Designing a nanobody against a FeoA-like domain

The target, a ferrous iron transporter FeoA-like domain-containing protein: MSGPHEKKGTKMEQGQTMTLRDVPVGERARVKKLSGEGAVKRHIMDMGITKGVEVFVRKVAPLGDPLEVTVRGYELSLRKSEAENVLVERIA

The starting nanobody: EVQLVESGGGLVKPGGSLRLSCAASGFIPSSLVPAWFRQAPGKEREFVSAIFKGGNTAYADSVKGRFTISRDNAKNSLYLQMNSLRAEDTAVYYCAALLVGDLGRRSSDLDVWGQGTLVTVSS

In silico complex, binder last:
Amino acid sequence: MSGPHEKKGTKMEQGQTMTLRDVPVGERARVKKLSGEGAVKRHIMDMGITKGVEVFVRKVAPLGDPLEVTVRGYELSLRKSEAENVLVERIA
Amino acid sequence: EVQLVESGGGLVKPGGSLRLSCAASGFIPSSLVPAWFRQAPGKEREFVSAIFKGGNTAYADSVKGRFTISRDNAKNSLYLQMNSLRAEDTAVYYCAALLVGDLGRRSSDLDVWGQGTLVTVSS
Repeated sequence: MSGPHEKKGTKMEQGQTMTLRDVPVGERARVKKLSGEGAVKRHIMDMGITKGVEVFVRKVAPLGDPLEVTVRGYELSLRKSEAENVLVERIA
Repeated sequence: EVQLVESGGGLVKPGGSLRLSCAASGFIPSSLVPAWFRQAPGKEREFVSAIFKGGNTAYADSVKGRFTISRDNAKNSLYLQMNSLRAEDTAVYYCAALLVGDLGRRSSDLDVWGQGTLVTVSS
């Protein structure tokens, strides 16, 4: 039943892919894949953000950038431009 | 090919501050992430902080807000400013240049480690 090639934004409620930039403060998400150019993608992977990793959004700086996240047990600073390349599913 | 040498360790009272320095003797390949680790007596070496290309920083929860990592590319140096020191911060502190994902997760033959500098926080 659910097998057709879907356009962006499936109609299913849970599990819809979004970017880490869009995850609200105080919520967790799981990395599905990385997008963007190879150098940007490599940089994000270098920081420990890889498929299957859980990321918790702790806070966003007053100017909206950077985000502070918890990943792999450490606190990591991310720019919104970096977070836009991290495709995630929200975790309740 | 890169050699790392730490300095700035010593004895300090709780609540005090120290600044550690790490000088690199060669080019740190861009694939390696500058980082600080520490090892207390009888414990495994643990991640303290790292600084990535583009300036992103990572900190262990136990040091967040008290320690600040920085680098000076012109001097080929890495620093760790340690404030509000506590007895539990007593350890040998190591400067390292590590492959990504090695922030305490796995070792690699490409990793470079310094010899360490002792920090003692004691009344």

The site on the target combines helical residues (His43, Met45, Asp46, Met47, Glu82), strand residues (Arg58, Glu68, Tyr74 through Leu78) and loop residues (Gly48, Arg72, Arg79). Numbering is sequential along each chain rather than by an antibody scheme, and all substitutions are in the nanobody. Every structure and outcome here is a computed prediction, with nothing measured at the bench. The starting design, which has no reliable placement on the target, is the current lead at the outset.

1. Leucine in place of Lys53 and valine in place of Asn56 in CDR2, with glutamine in place of Arg105 in CDR3, are expected to hurt. Neither design docks convincingly, so contacts cannot explain the difference.

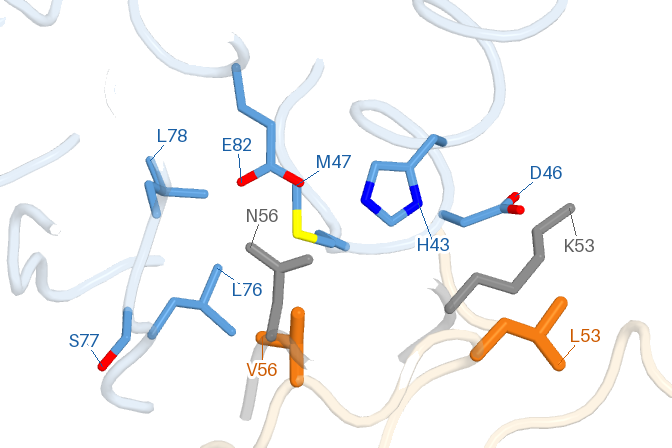
Leucine for Lys53 and valine for Asn56 near target His43, Met47 and Ser77, with old side chains gray, new ones orange and target residues blue. Each close-up shows one of several predicted models, with close polar atoms joined by dashes; the text goes by what most predictions agree on, which may be fewer bonds.

2. With leucine in place of Thr57 and histidine in place of Ala58 in CDR2, plus tryptophan in place of Arg105, the variant ranks lower. The bulkier side chains bring no dependable pose.

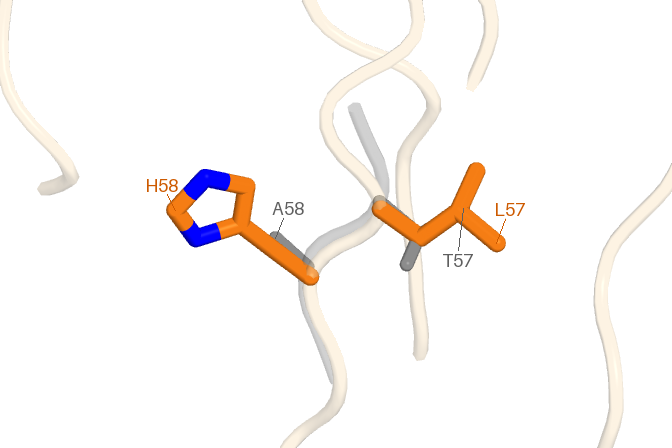
Leucine for Thr57 and histidine for Ala58.

3. Glycine in place of Arg105 and serine in place of Leu110, both in CDR3, leave the ranking about level. Placement is still uncertain, and the starting design stays.

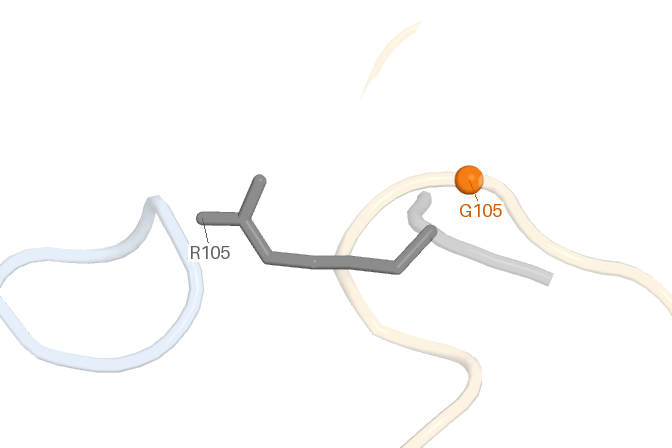
Glycine for Arg105.

4. Arginine in place of Gly54 in CDR2 and isoleucine in place of Val100 in CDR3 are predicted to weaken binding. Again there is no trustworthy interface to interpret.

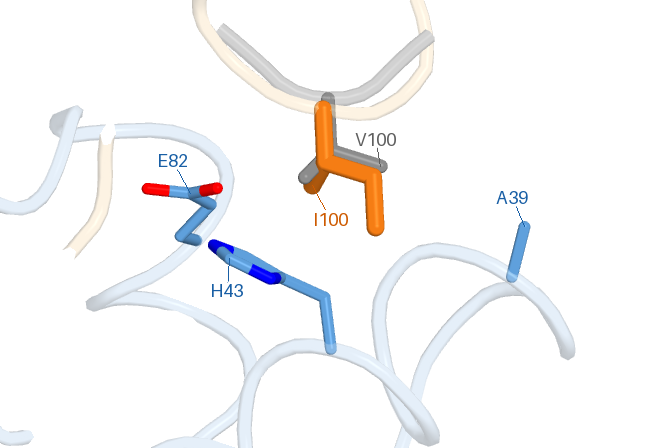
Isoleucine for Val100, with target Ala39, His43 and Glu82.

5. Glutamate in place of Gly55, aspartate in place of Asn56, arginine in place of Gly101 and tyrosine in place of Arg105 rank lower together. Redistributing charge across CDR2 and CDR3 leaves the pose unresolved.

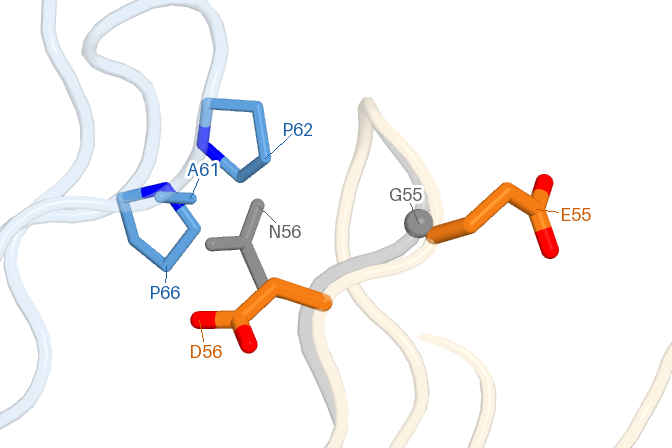
Glutamate for Gly55 and aspartate for Asn56, with target Ala61, Pro62 and Pro66.

6. Threonine in place of Val33 in CDR1, leucine in place of Gly54, and, in CDR3, glutamine in place of Arg106 and leucine in place of Ser107 are predicted to strengthen binding greatly. A well-defined complex appears, with Leu54 lying against the target's His43 and making a backbone hydrogen bond to its Arg79. The other three new residues have no consistent target contact. Leucine offers nonpolar surface that glycine lacks and may anchor CDR2, although its contribution is not isolated. This variant becomes the current lead.

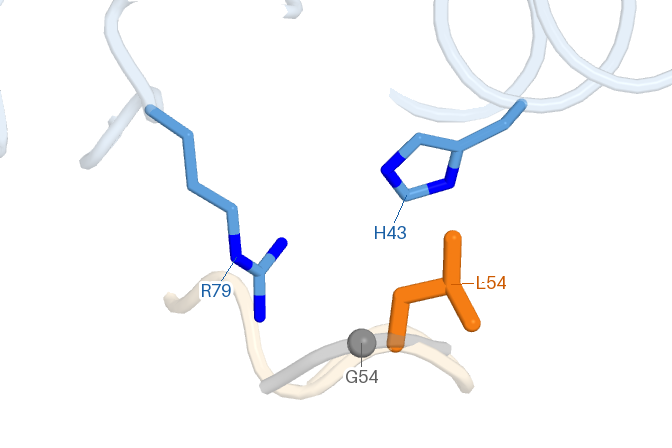
Leucine for Gly54, with target His43 and Arg79.

7. A variant with isoleucine in place of Phe52, phenylalanine in place of Leu54, valine in place of Thr57 and isoleucine in place of Val100 ranks far lower. In the current lead, Phe52 rests on the target's Met47 and Leu76, Thr57 pairs backbones with its Ser77, and Val100 meets its Asp46. The variant loses the defined pose altogether. All the replacements are hydrophobic, which suggests that shape matters here as well as nonpolar character.

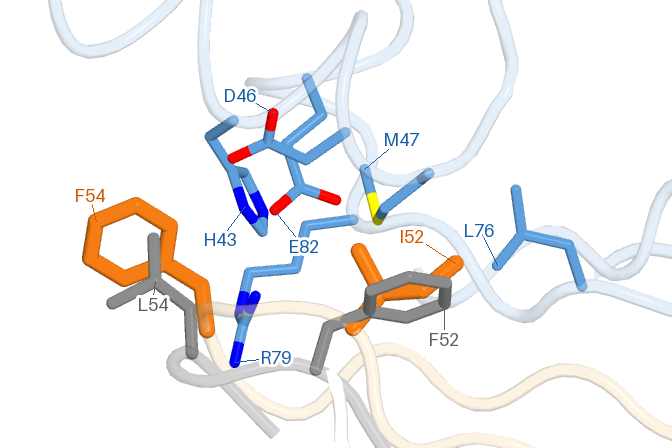
Isoleucine for Phe52 and phenylalanine for Leu54, with target His43, Met47, Leu76 and Arg79.

8. Asparagine in place of Phe52, valine in place of Leu54 and glutamate in place of Tyr59, all in CDR2, are expected to hurt badly. Docking becomes uncertain, including the backbone pairing of Tyr59 with the target's Glu75. A small polar amide is probably a poor cover for the target's Met47 and Leu76, and valine may fall short of its His43, but the effects cannot be separated.

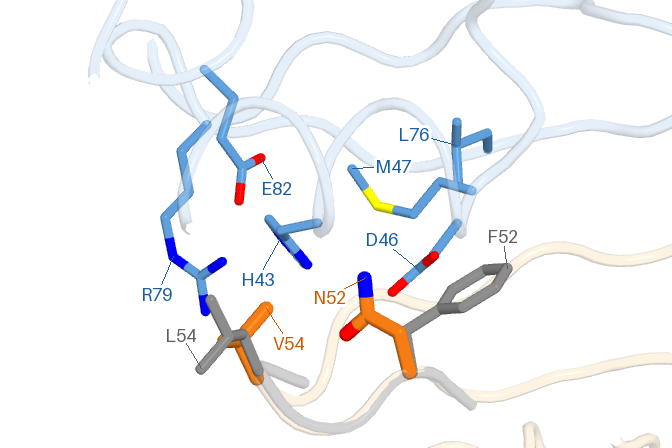
Asparagine for Phe52 and valine for Leu54, with target His43, Met47, Leu76 and Arg79.

9. In CDR3, valine in place of Leu98 and glutamate in place of Gly101 are predicted to weaken binding. Position 98 has no lasting contact either way. Gly101 skims the target's Met45, Asp46 and Gly48, whereas Glu101 only grazes its Arg72, and Val100 gains contact with its Gly48. An acidic side chain may be unwelcome so close to the target's Asp46, shifting the loop.

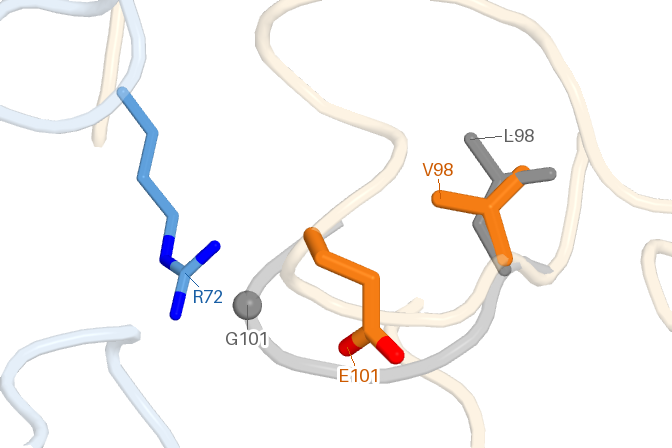
Valine for Leu98 and glutamate for Gly101, with target Arg72.

10. Leucine in place of Tyr59 and lysine in place of Val100 make little difference to the ranking, so the current lead stays. Leu59 keeps the backbone bond to the target's Glu75, an interaction that needs no aromatic ring. Lys100 gives up valine's contact with the target's Asp46, while the nanobody's Lys64 loses its salt bridge to target Glu68 and approaches the like-charged target Arg58. The contacts do not explain why this costs so little.

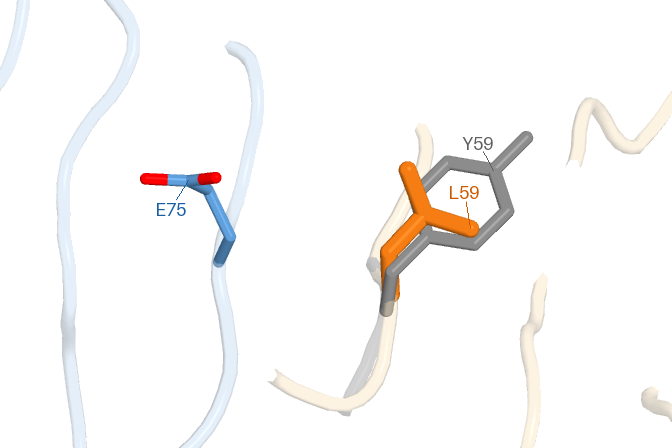
Leucine for Tyr59, with target Glu75.

11. With glutamate in place of both Leu54 and Gly101, serine in place of Asp102 and glycine in place of Arg105, the variant ranks much lower. Glu54 still meets the target's His43 but loses the backbone bond to its Arg79. Arg105's packing and hydrogen bond with target Arg72 disappear, and Glu101 merely brushes that residue. Position 102 remains unengaged, and extra packing by the nanobody's Asp61 and Val100 does not compensate. The cost of bringing two carboxylates toward a partly nonpolar, partly acidic surface is a plausible cause.

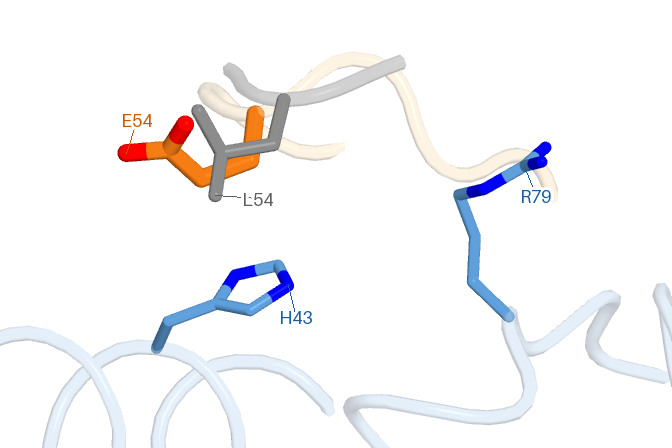
Glutamate for Leu54, with target His43 and Arg79.

12. Valine in place of Leu98, asparagine in place of Leu99, leucine in place of Gly101 and glycine in place of Arg105 leave predicted binding about the same and are not kept. Positions 98 and 99 stay unengaged. Arg105's hold on target Arg72 goes, while Val100 gains target Met47. Leu101 grazes target Arg72 just as glutamate does, hinting that charge is more troublesome than bulk at 101.

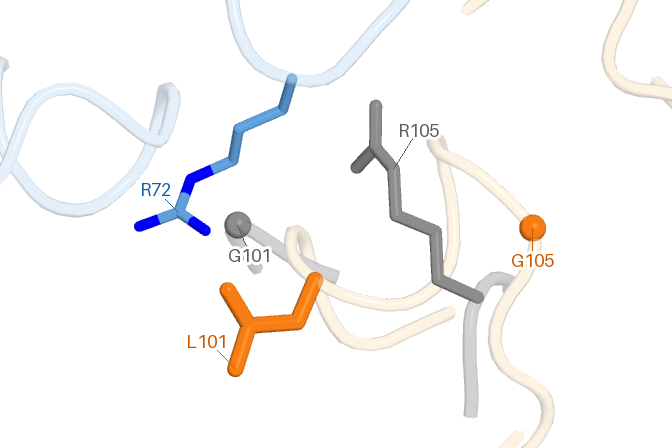
Leucine for Gly101 and glycine for Arg105, with target Arg72.

13. Tyrosine in place of both Thr57 and Ala58, with serine in place of Arg105, is predicted to weaken binding sharply. No reliable pose remains. In the current lead, Thr57 pairs with the target's strand at Ser77 and Ala58 tucks against its Tyr74. Two large rings probably crowd this close approach, a likelier cause than losing Arg105, which the previous variant tolerates.

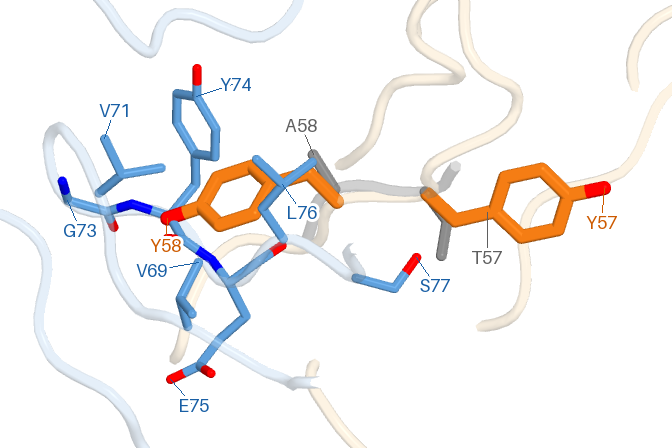
Tyrosines for Thr57 and Ala58, with target Tyr74, Glu75, Leu76 and Ser77.

14. Valine in place of Leu98 and serine in place of Leu110 are expected to help, and this variant becomes the current lead. Neither position engages the target consistently, before or after, so direct contacts offer no explanation. An effect on how CDR3 folds is possible.

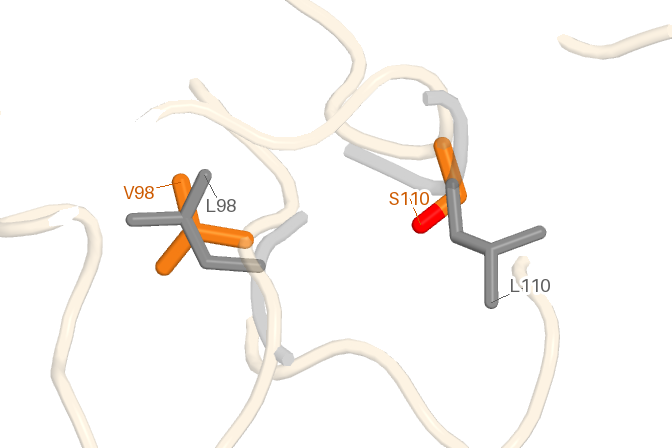
Valine for Leu98 and serine for Leu110.

15. Glutamate in place of both Leu54 and Gly101, aspartate in place of Leu99 and glycine in place of Arg105 rank far lower together. Glu54 retains both of leucine's contacts, and position 99 remains unengaged. Gly101 in the current lead shares a backbone hydrogen bond with the target's Asp46, which Glu101 trades for a glancing contact with its Arg72. Arg105's contacts with target Arg72 and Tyr74 also vanish, though Val100 gains target Gly48. As in variant 11, added negative charge is a reasonable suspect.

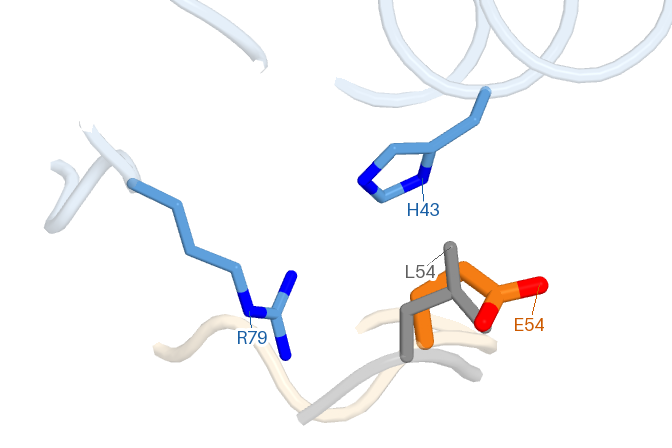
Glutamate for Leu54, with target His43 and Arg79.

16. Phenylalanine in place of Tyr59, serine in place of Asp102 and glycine in place of Arg105 are predicted to strengthen binding, and all are kept. Phe59 preserves the backbone pairing with target Glu75, position 102 stays unengaged, and Val100 gains target Met47. Several contacts are lost: Arg105 with target Arg72 and Tyr74, Gly101 with target Asp46, and Lys64 with target Glu75. Better nonpolar packing or less repulsion between the arginines might outweigh these losses, but no single substitution can be credited.

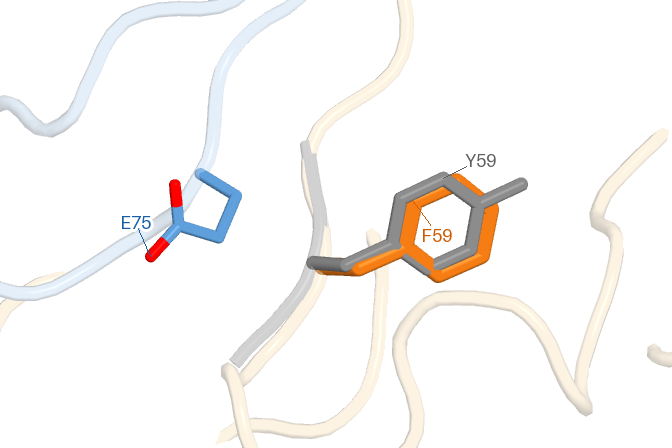
Phenylalanine for Tyr59, with target Glu75.

The best design is variant 16, which also carries the substitutions of variants 6 and 14 and ranks far above the start, with a confidently modelled interface: EVQLVESGGGLVKPGGSLRLSCAASGFIPSSLTPAWFRQAPGKEREFVSAIFKLGNTAFADSVKGRFTISRDNAKNSLYLQMNSLRAEDTAVYYCAAVLVGSLGGQLSDSDVWGQGTLVTVSS

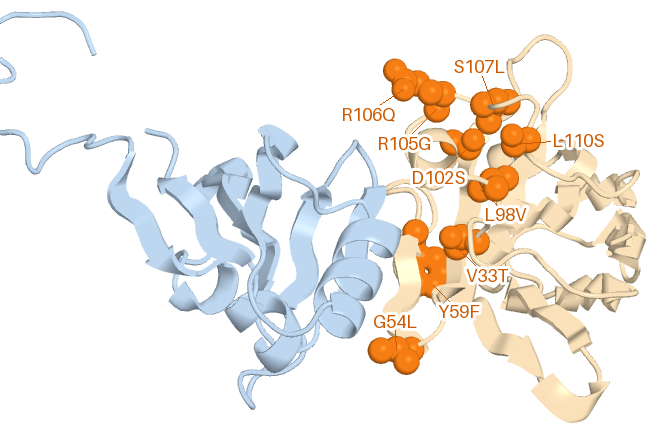
The whole final complex, with the target pale blue, the nanobody pale orange and side chains that differ from the start as orange spheres.

The predictions favor a binder that lays CDR2 along the target's strand, with the backbones of Thr57 and Phe59 bonded to target Ser77 and Glu75. Nonpolar side chains surround this pairing. Phe52 covers target Met47 and Leu76, Leu54 meets target His43, and Val100 lies over target Asp46 through Gly48, while Phe47, Ala58 and Leu103 gather around target Tyr74. Asn56 supplies hydrogen bonds to the target's His43, Ser77, Arg79 and Glu82, and framework residues Asp61 and Lys64 form salt bridges with its Arg58 and Glu68, respectively.

On the nanobody, the favored pattern is an aromatic ring at 52, leucine at 54, a polar amide at 56, compact residues at 57 and 58, and glycine at 101. Position 59 keeps its backbone bond as tyrosine, leucine or phenylalanine, and Arg105 is dispensable. The predictions argue against glutamate at 54 or 101, reshaping the pair at 52 and 54, and large rings at 57 and 58, though each of these lessons is inferred from substitutions made in combination.